Improving a nanobody against a Sphingopyxis lipoprotein-related protein

The target is a lipoprotein-related protein from Sphingopyxis: MVRMLALGLSALALSACATTGEAENQQFTVSGSIAYRERIALPPTAQIEVRLDDVSLADAPSRTIARQAFGADGRQVPIDFLLRFDRRQIDPRHSYAVSARITGDDGKLMFITDTRNSVDFEGVSEVAMGTLNLVMVR

The starting nanobody, numbered sequentially along its chain, is: QLQLVESGGGLVQAGGSMRLSCAASGSVGDYLHGWHRQAPGKQRELVAAIDYGDTYYDDSVKGRFTISRDNTKNTVYLQMNSLKVEDTAVYYCARLNLKGGYAEYYWGQGTQVTVSS

A model of the two together, with the target as the first chain:
């Protein structure tokens, strides 16, 4: 009566490797950390958002390419980030920048990047930004 | 030195609309700008901000207010729709500059917005 389950035990676990390789070849990454100079500890529940945007049109809203949102979880700056996205979203004629925000547990903005942190993808699929500087918003 | 001059405030009925302007004496496109407000007896609070790549809104105004800028006129705007009595305040335009690794705020003189029921 249960002989049909035995046919399902023939494990064919050969497909996973090919899928992983193709995904990595089509991926761009942007990494770095965020920090600020103000001597203010983050609330443990602070929320962090890091974004890569197409900023080619100065007078129009930017278009978000990639986004990482996560809790501080009791950490203090510097705090690392990693953006992963499809390389087909990048037009080499366009301008791209990374920005970051920190909001408190009351939902109010605490910190934001204060300047353009431009990203150049020319000839590379992995970009390390170093440390993005944030400033306190009051 | 940078100068920020707000205009466009005044009296408006609840449910109405108003646009505030902040004229800067220099470029606005590469800087963080914000609109803050201070109601009587309250602390100044950030209402909206526009940075290099995006905009930011306090939850109390999200969906009703829109910050924007016009780089050709060196002006930052706050469009305020569906105004409520609770929006009554002096509204300040601000720019945040980095100077030697420290944040420095530049403030306008403010413009009064009064929303009547």

All structures and outcomes here are computed predictions, and none has been tested by experiment.

Is D51L predicted to improve on the starting design? Yes, it is an improvement, and it becomes the reference, the best design so far and the one later changes build on. In the binder's CDR2, Asp51 rests against target Ile112, whereas Leu51 lies against target Asp114 and Thr115. Binder Leu32 gains packing and a backbone hydrogen bond with Asp114, and binder Asp30 settles against target Arg116. Removing a negative charge near Asp114 probably lets these surfaces close up.

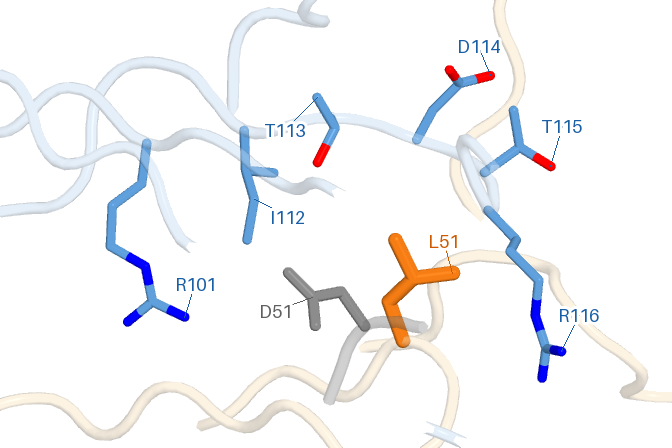
D51L beside target Arg101 and Ile112 to Arg116, with the old side chain gray, the new one orange and target residues blue. Throughout, dashed lines are the polar contacts of just the one model drawn; the discussion ignores those that don't recur across predictions.

Would Y102R bind better or worse than the reference? Neither: the prediction is about the same, and the change is set aside. Tyr102 in CDR3 leans on target Arg37, while arginine finds no lasting partner. That contact appears dispensable.

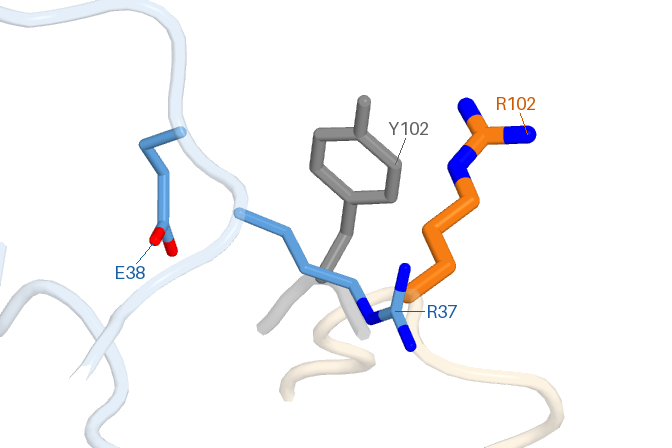
Y102R near target Arg37 and Glu38.

Is the D30Y variant a stronger binder? No, it is predicted to be weaker, so Asp30 stays. This CDR1 residue forms a salt bridge with target Arg116, and its backbone hydrogen-bonds to target Thr115. Tyrosine only grazes Arg116. The backbone bond from binder Leu32 to target Asp114 also goes, as does a salt bridge from binder Arg69 to target Asp59. The charge pair at position 30 probably anchors the loop.

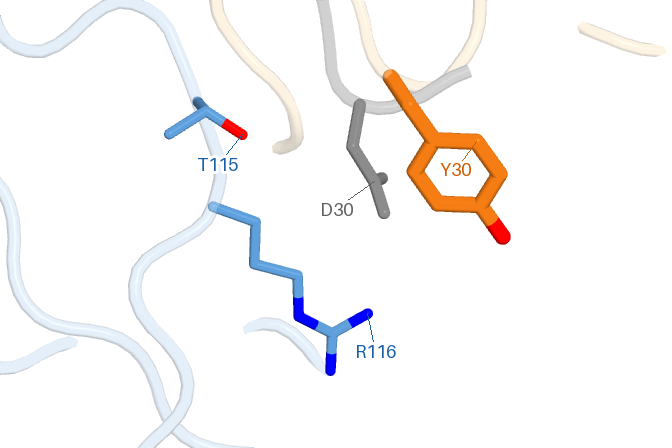
D30Y beside target Thr115 and Arg116.

Is Y52L + T55I + A103S likely to make the binder stickier? Yes, it is predicted to be far stickier, and all three changes enter the reference. In CDR3, Ala103 simply touches target Val135, whereas Ser103 hydrogen-bonds to target Glu38 and the backbone of target Met136. In CDR2, Leu52 keeps tyrosine's contacts with target Val55 and Arg116 but leaves target Ala97, and Ile55 preserves a backbone bond to target Arg101. Binder Gly53 loses its bond to target Ser62. Serine's new bonds are a plausible source of the gain, but the three changes are not separated.

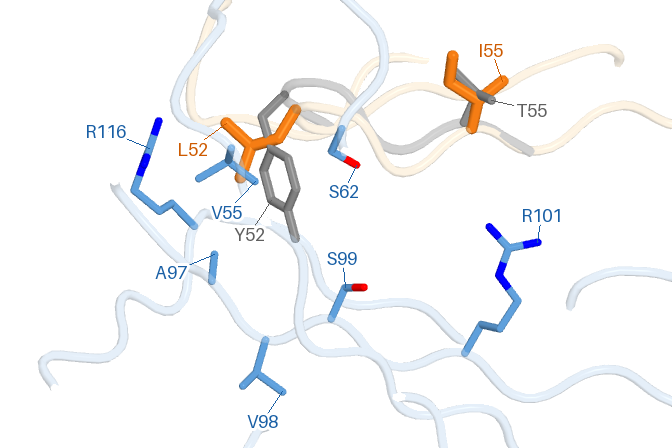
Y52L + T55I among target Val55, Ser62, Ala97, Arg101 and Arg116.

Is Y102E predicted to improve on the reference? No, it is a step backward and is dropped. Glutamate gives up the contact with target Arg37, and binder Asp30, Leu51 and Leu96 each lose a contact too. Arginine leaves Arg37 at no apparent cost, so the negative charge may be the trouble, though the contacts do not show how.

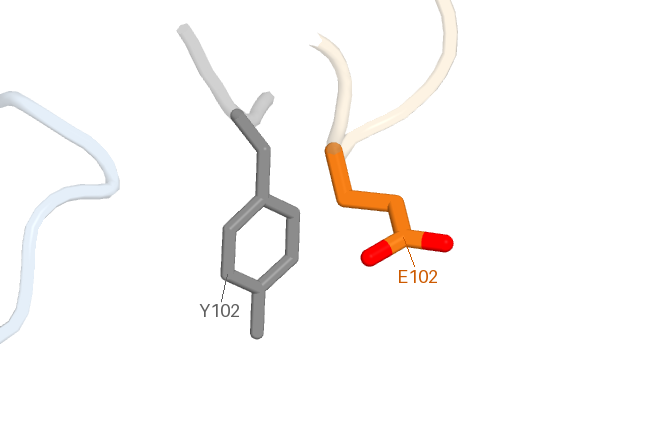
Y102E, with the old binder laid onto the new pose and no target residue near enough to draw.

Would Y31K bind better or worse than the reference? Neither, by the prediction, so Tyr31 remains. Both side chains at this CDR1 position merely brush target Asp114 and Thr115, and lysine forms no salt bridge with the aspartate. Binder Asp54 loses a hydrogen bond to target Ser99 without evident penalty.

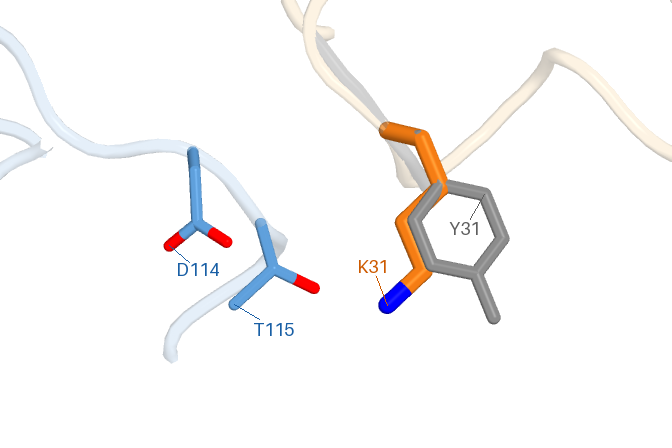
Y31K near target Asp114 and Thr115.

Is the L52F + L98F variant a stronger binder? No, it is modelled as weaker, and both leucines stay. Phe52 touches the same target residues as Leu52. In CDR3, Phe98 keeps its backbone bond to target Asp114 but trades packing against target Asp114 and Leu134 for target Arg37. Binder Asp30 also loses some of its contact with target Arg116. One or both rings may be too bulky for a surface that leucine fits.

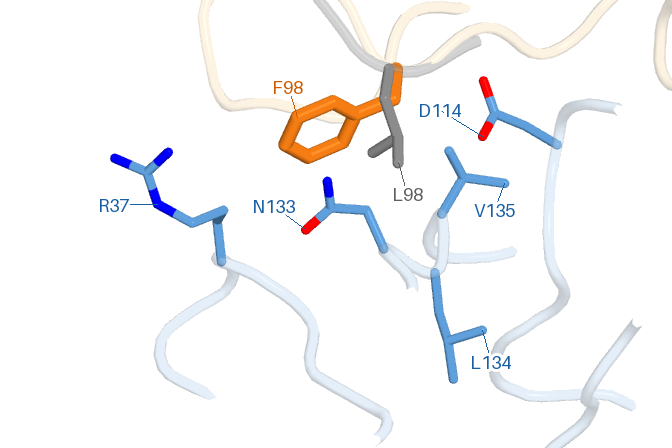
L98F among target Arg37, Asp114 and Asn133 to Val135.

Is L51Q + N97Y likely to make the binder stickier? No, predicted binding is about unchanged, and the reference stands. Gln51 lies against target Asp114 and Thr115 as leucine does, losing target Thr113 but adding a hydrogen bond to the Thr115 backbone. Binder position 97 in CDR3 hardly reaches the target with either side chain. This suggests that position 51 needs a neutral, medium-sized residue more than a strictly hydrophobic one.

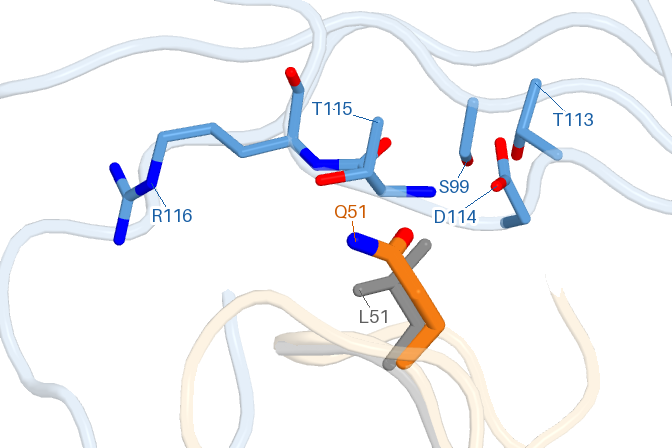
L51Q beside target Ser99 and Thr113 to Arg116.

Is G29R predicted to improve on the reference? No, it is roughly equal and is not kept. Gly29 in CDR1 has no stable contact, while arginine reaches target Ala58 and hydrogen-bonds to the backbone of target Val55. It also brings a positive charge close to target Arg116, which may cancel the benefit.

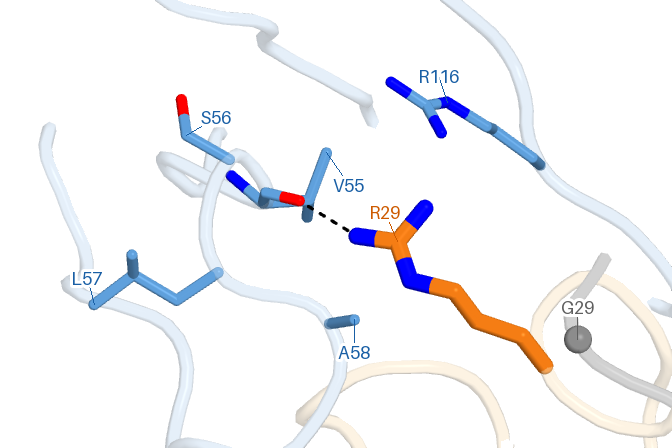
G29R near target Val55 to Ala58 and Arg116.

Would L96I + N97A bind better or worse than the reference? Better, by the prediction, and both CDR3 changes are carried forward. Leu96 touches target Val135 and Val137, Ile96 touches only Val135, and binder position 97 stays at the fringe. Elsewhere, binder Gly53 gains a backbone bond to target Arg51 and binder Ser103 meets Val135, while binder Leu98 and Tyr105 each lose a contact. The loop may sit more comfortably, but the contacts offer no clear explanation.

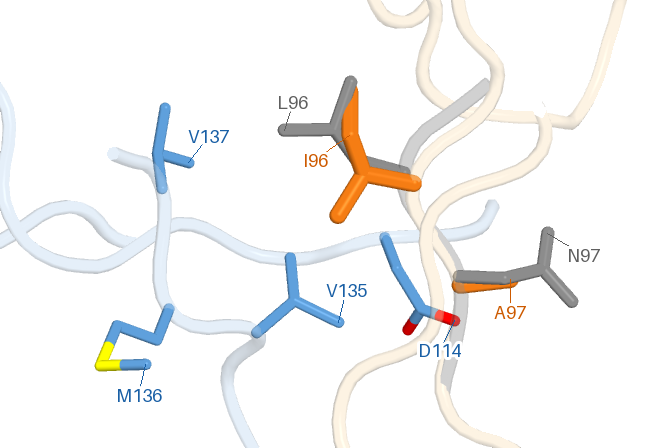
L96I + N97A beside target Asp114 and Val135 to Val137.

Is the L51Y + A97S + S103N variant a stronger binder? No, it is predicted to be far weaker and is discarded. Tyr51 touches more of the target than leucine, adding Ser99 and Arg116, but binder Asp30 and Leu32 lose their backbone bonds to the target's Asp114 to Arg116 stretch. Asn103 keeps a bond to target Glu38 but loses the one to target Met136, and Ser97 remains peripheral. The ring may crowd out CDR1, although the other changes could share the blame.

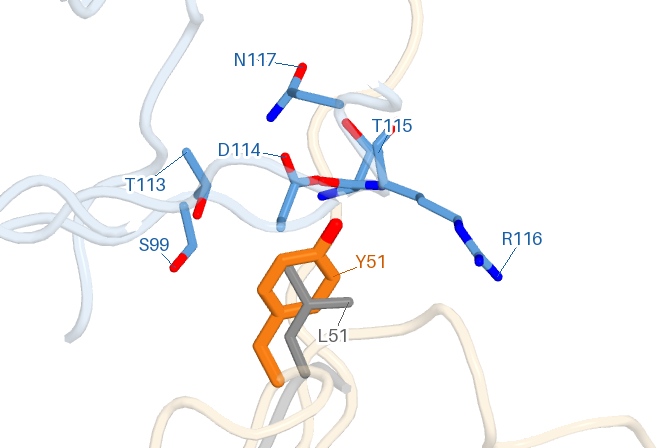
L51Y against target Ser99 and Thr113 to Asn117.

Is L52Y + I96L + S103E likely to make the binder stickier? No, it is expected to be far less sticky, so the reference holds. The first two changes restore starting residues: Tyr52 regains target Ala97, and Leu96 now only skims target Val135. Glu103 loses all of serine's contacts with target Glu38, Val135 and Met136. Repulsion from Glu38 is a reasonable suspect, though this step does not isolate it.

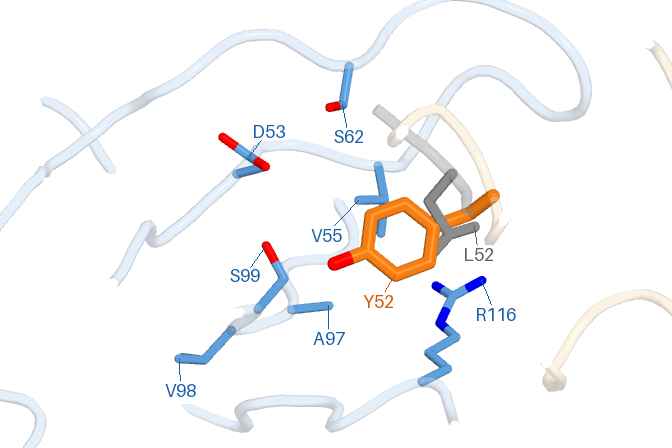
L52Y among target Val55, Ala97, Ser99 and Arg116.

Is L32G + L51Y predicted to improve on the reference? No, it is a large step backward, and neither change is kept. Leu32 in CDR1 nestles against target Ile112 and Asp114 and bonds to the latter's backbone, while glycine holds none of this. The binder shifts, Tyr51 lands on target Ile112, Asp114 and Val135, and binder Asp30 loses its backbone bonds. Removing one supporting side chain while enlarging another probably unseats CDR1.

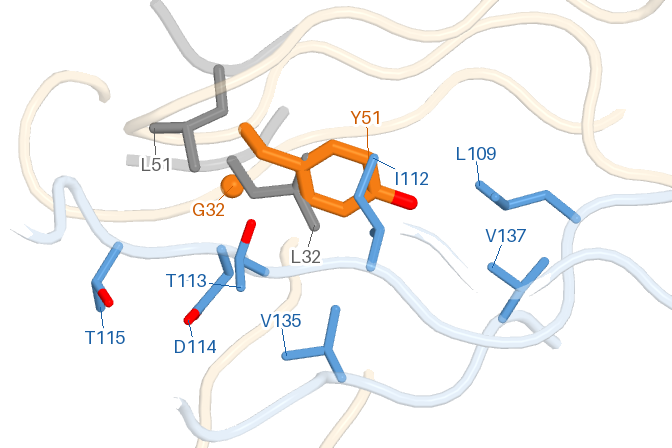
L32G + L51Y near target Leu109, Ile112 to Thr115, Val135 and Val137.

Would G29R + G53A bind better or worse than the reference? Neither: computed binding is about the same, and both glycines stay. Arg29 again reaches target Val55 and Ala58 while sitting near the like charge of target Arg116. Ala53 in CDR2 keeps the backbone bond to target Arg51 and adds a contact with target Asp53. There seems to be room for a methyl group, but no evident reward.

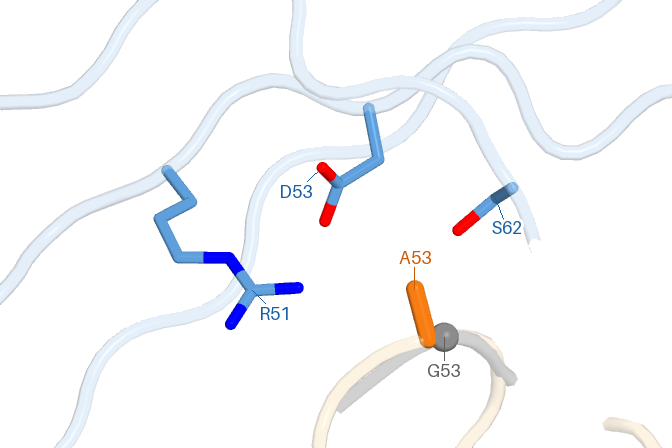
G53A beside target Arg51, Asp53 and Ser62.

Is the Y31L + L32A variant a stronger binder? No, it is predicted to be weaker and is not adopted. Binder position 31 remains marginal. Ala32 keeps its packing and backbone bond with target Asp114 but no longer reaches target Ile112. Since position 31 tolerates lysine, the lost hydrophobic contact at position 32 is the likelier cause.

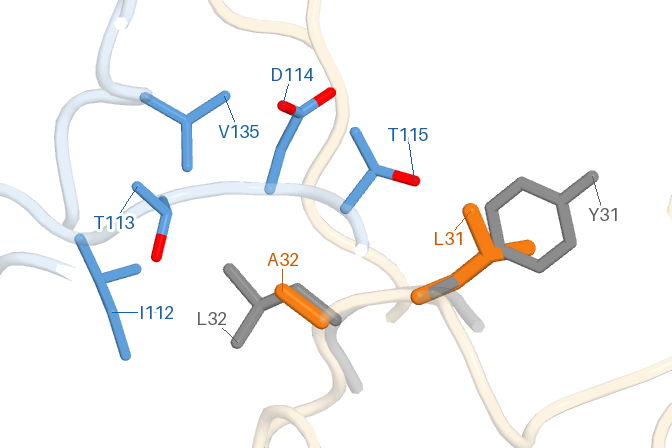
Y31L + L32A near target Ile112 to Thr115 and Val135.

The best design overall carries D51L + Y52L + T55I + L96I + N97A + A103S. Its interface is modelled with confidence, and it is predicted to bind far better than the start. Its sequence is: QLQLVESGGGLVQAGGSMRLSCAASGSVGDYLHGWHRQAPGKQRELVAAILLGDIYYDDSVKGRFTISRDNTKNTVYLQMNSLKVEDTAVYYCARIALKGGYSEYYWGQGTQVTVSS

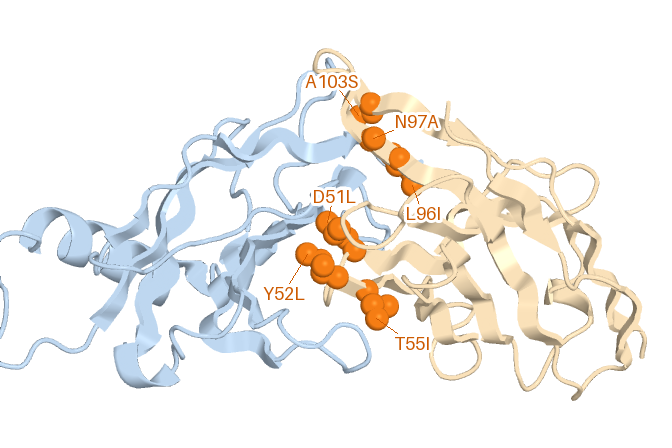
The whole final complex, with the target pale blue, the binder pale orange and side chains that differ from the start as orange spheres.

The predictions favor a binder that fits closely along the target's Ile112 to Arg116 stretch. That means aspartate at binder position 30 to pair with Arg116, leucine at 32 to reach Ile112, and a neutral, medium-sized side chain at 51. Around target Val135 they favor binder Ile96 and Leu98, with a small hydrogen-bonding serine at 103 facing target Glu38 and Met136. Binder Leu52, Ile55 and Ala97 also belong to the favored set, though these and the choices at 32, 96, 98 and 103 rest on combined changes. Binder Asp54 and Asp58, never varied, supply salt bridges to target Arg51, Arg101 and Lys108.

The predictions disfavor acidic residues at binder positions 51 and 102, and probably 103. They also disfavor combinations that shrink position 32 or put aromatic rings at 51, 52 or 98. The changes tried at 29, 31 and 53 make little difference. Above all, they favor preserving the binder's backbone hydrogen bonds to target Asp114, Thr115 and Arg116 over adding bulk to touch more of the surface.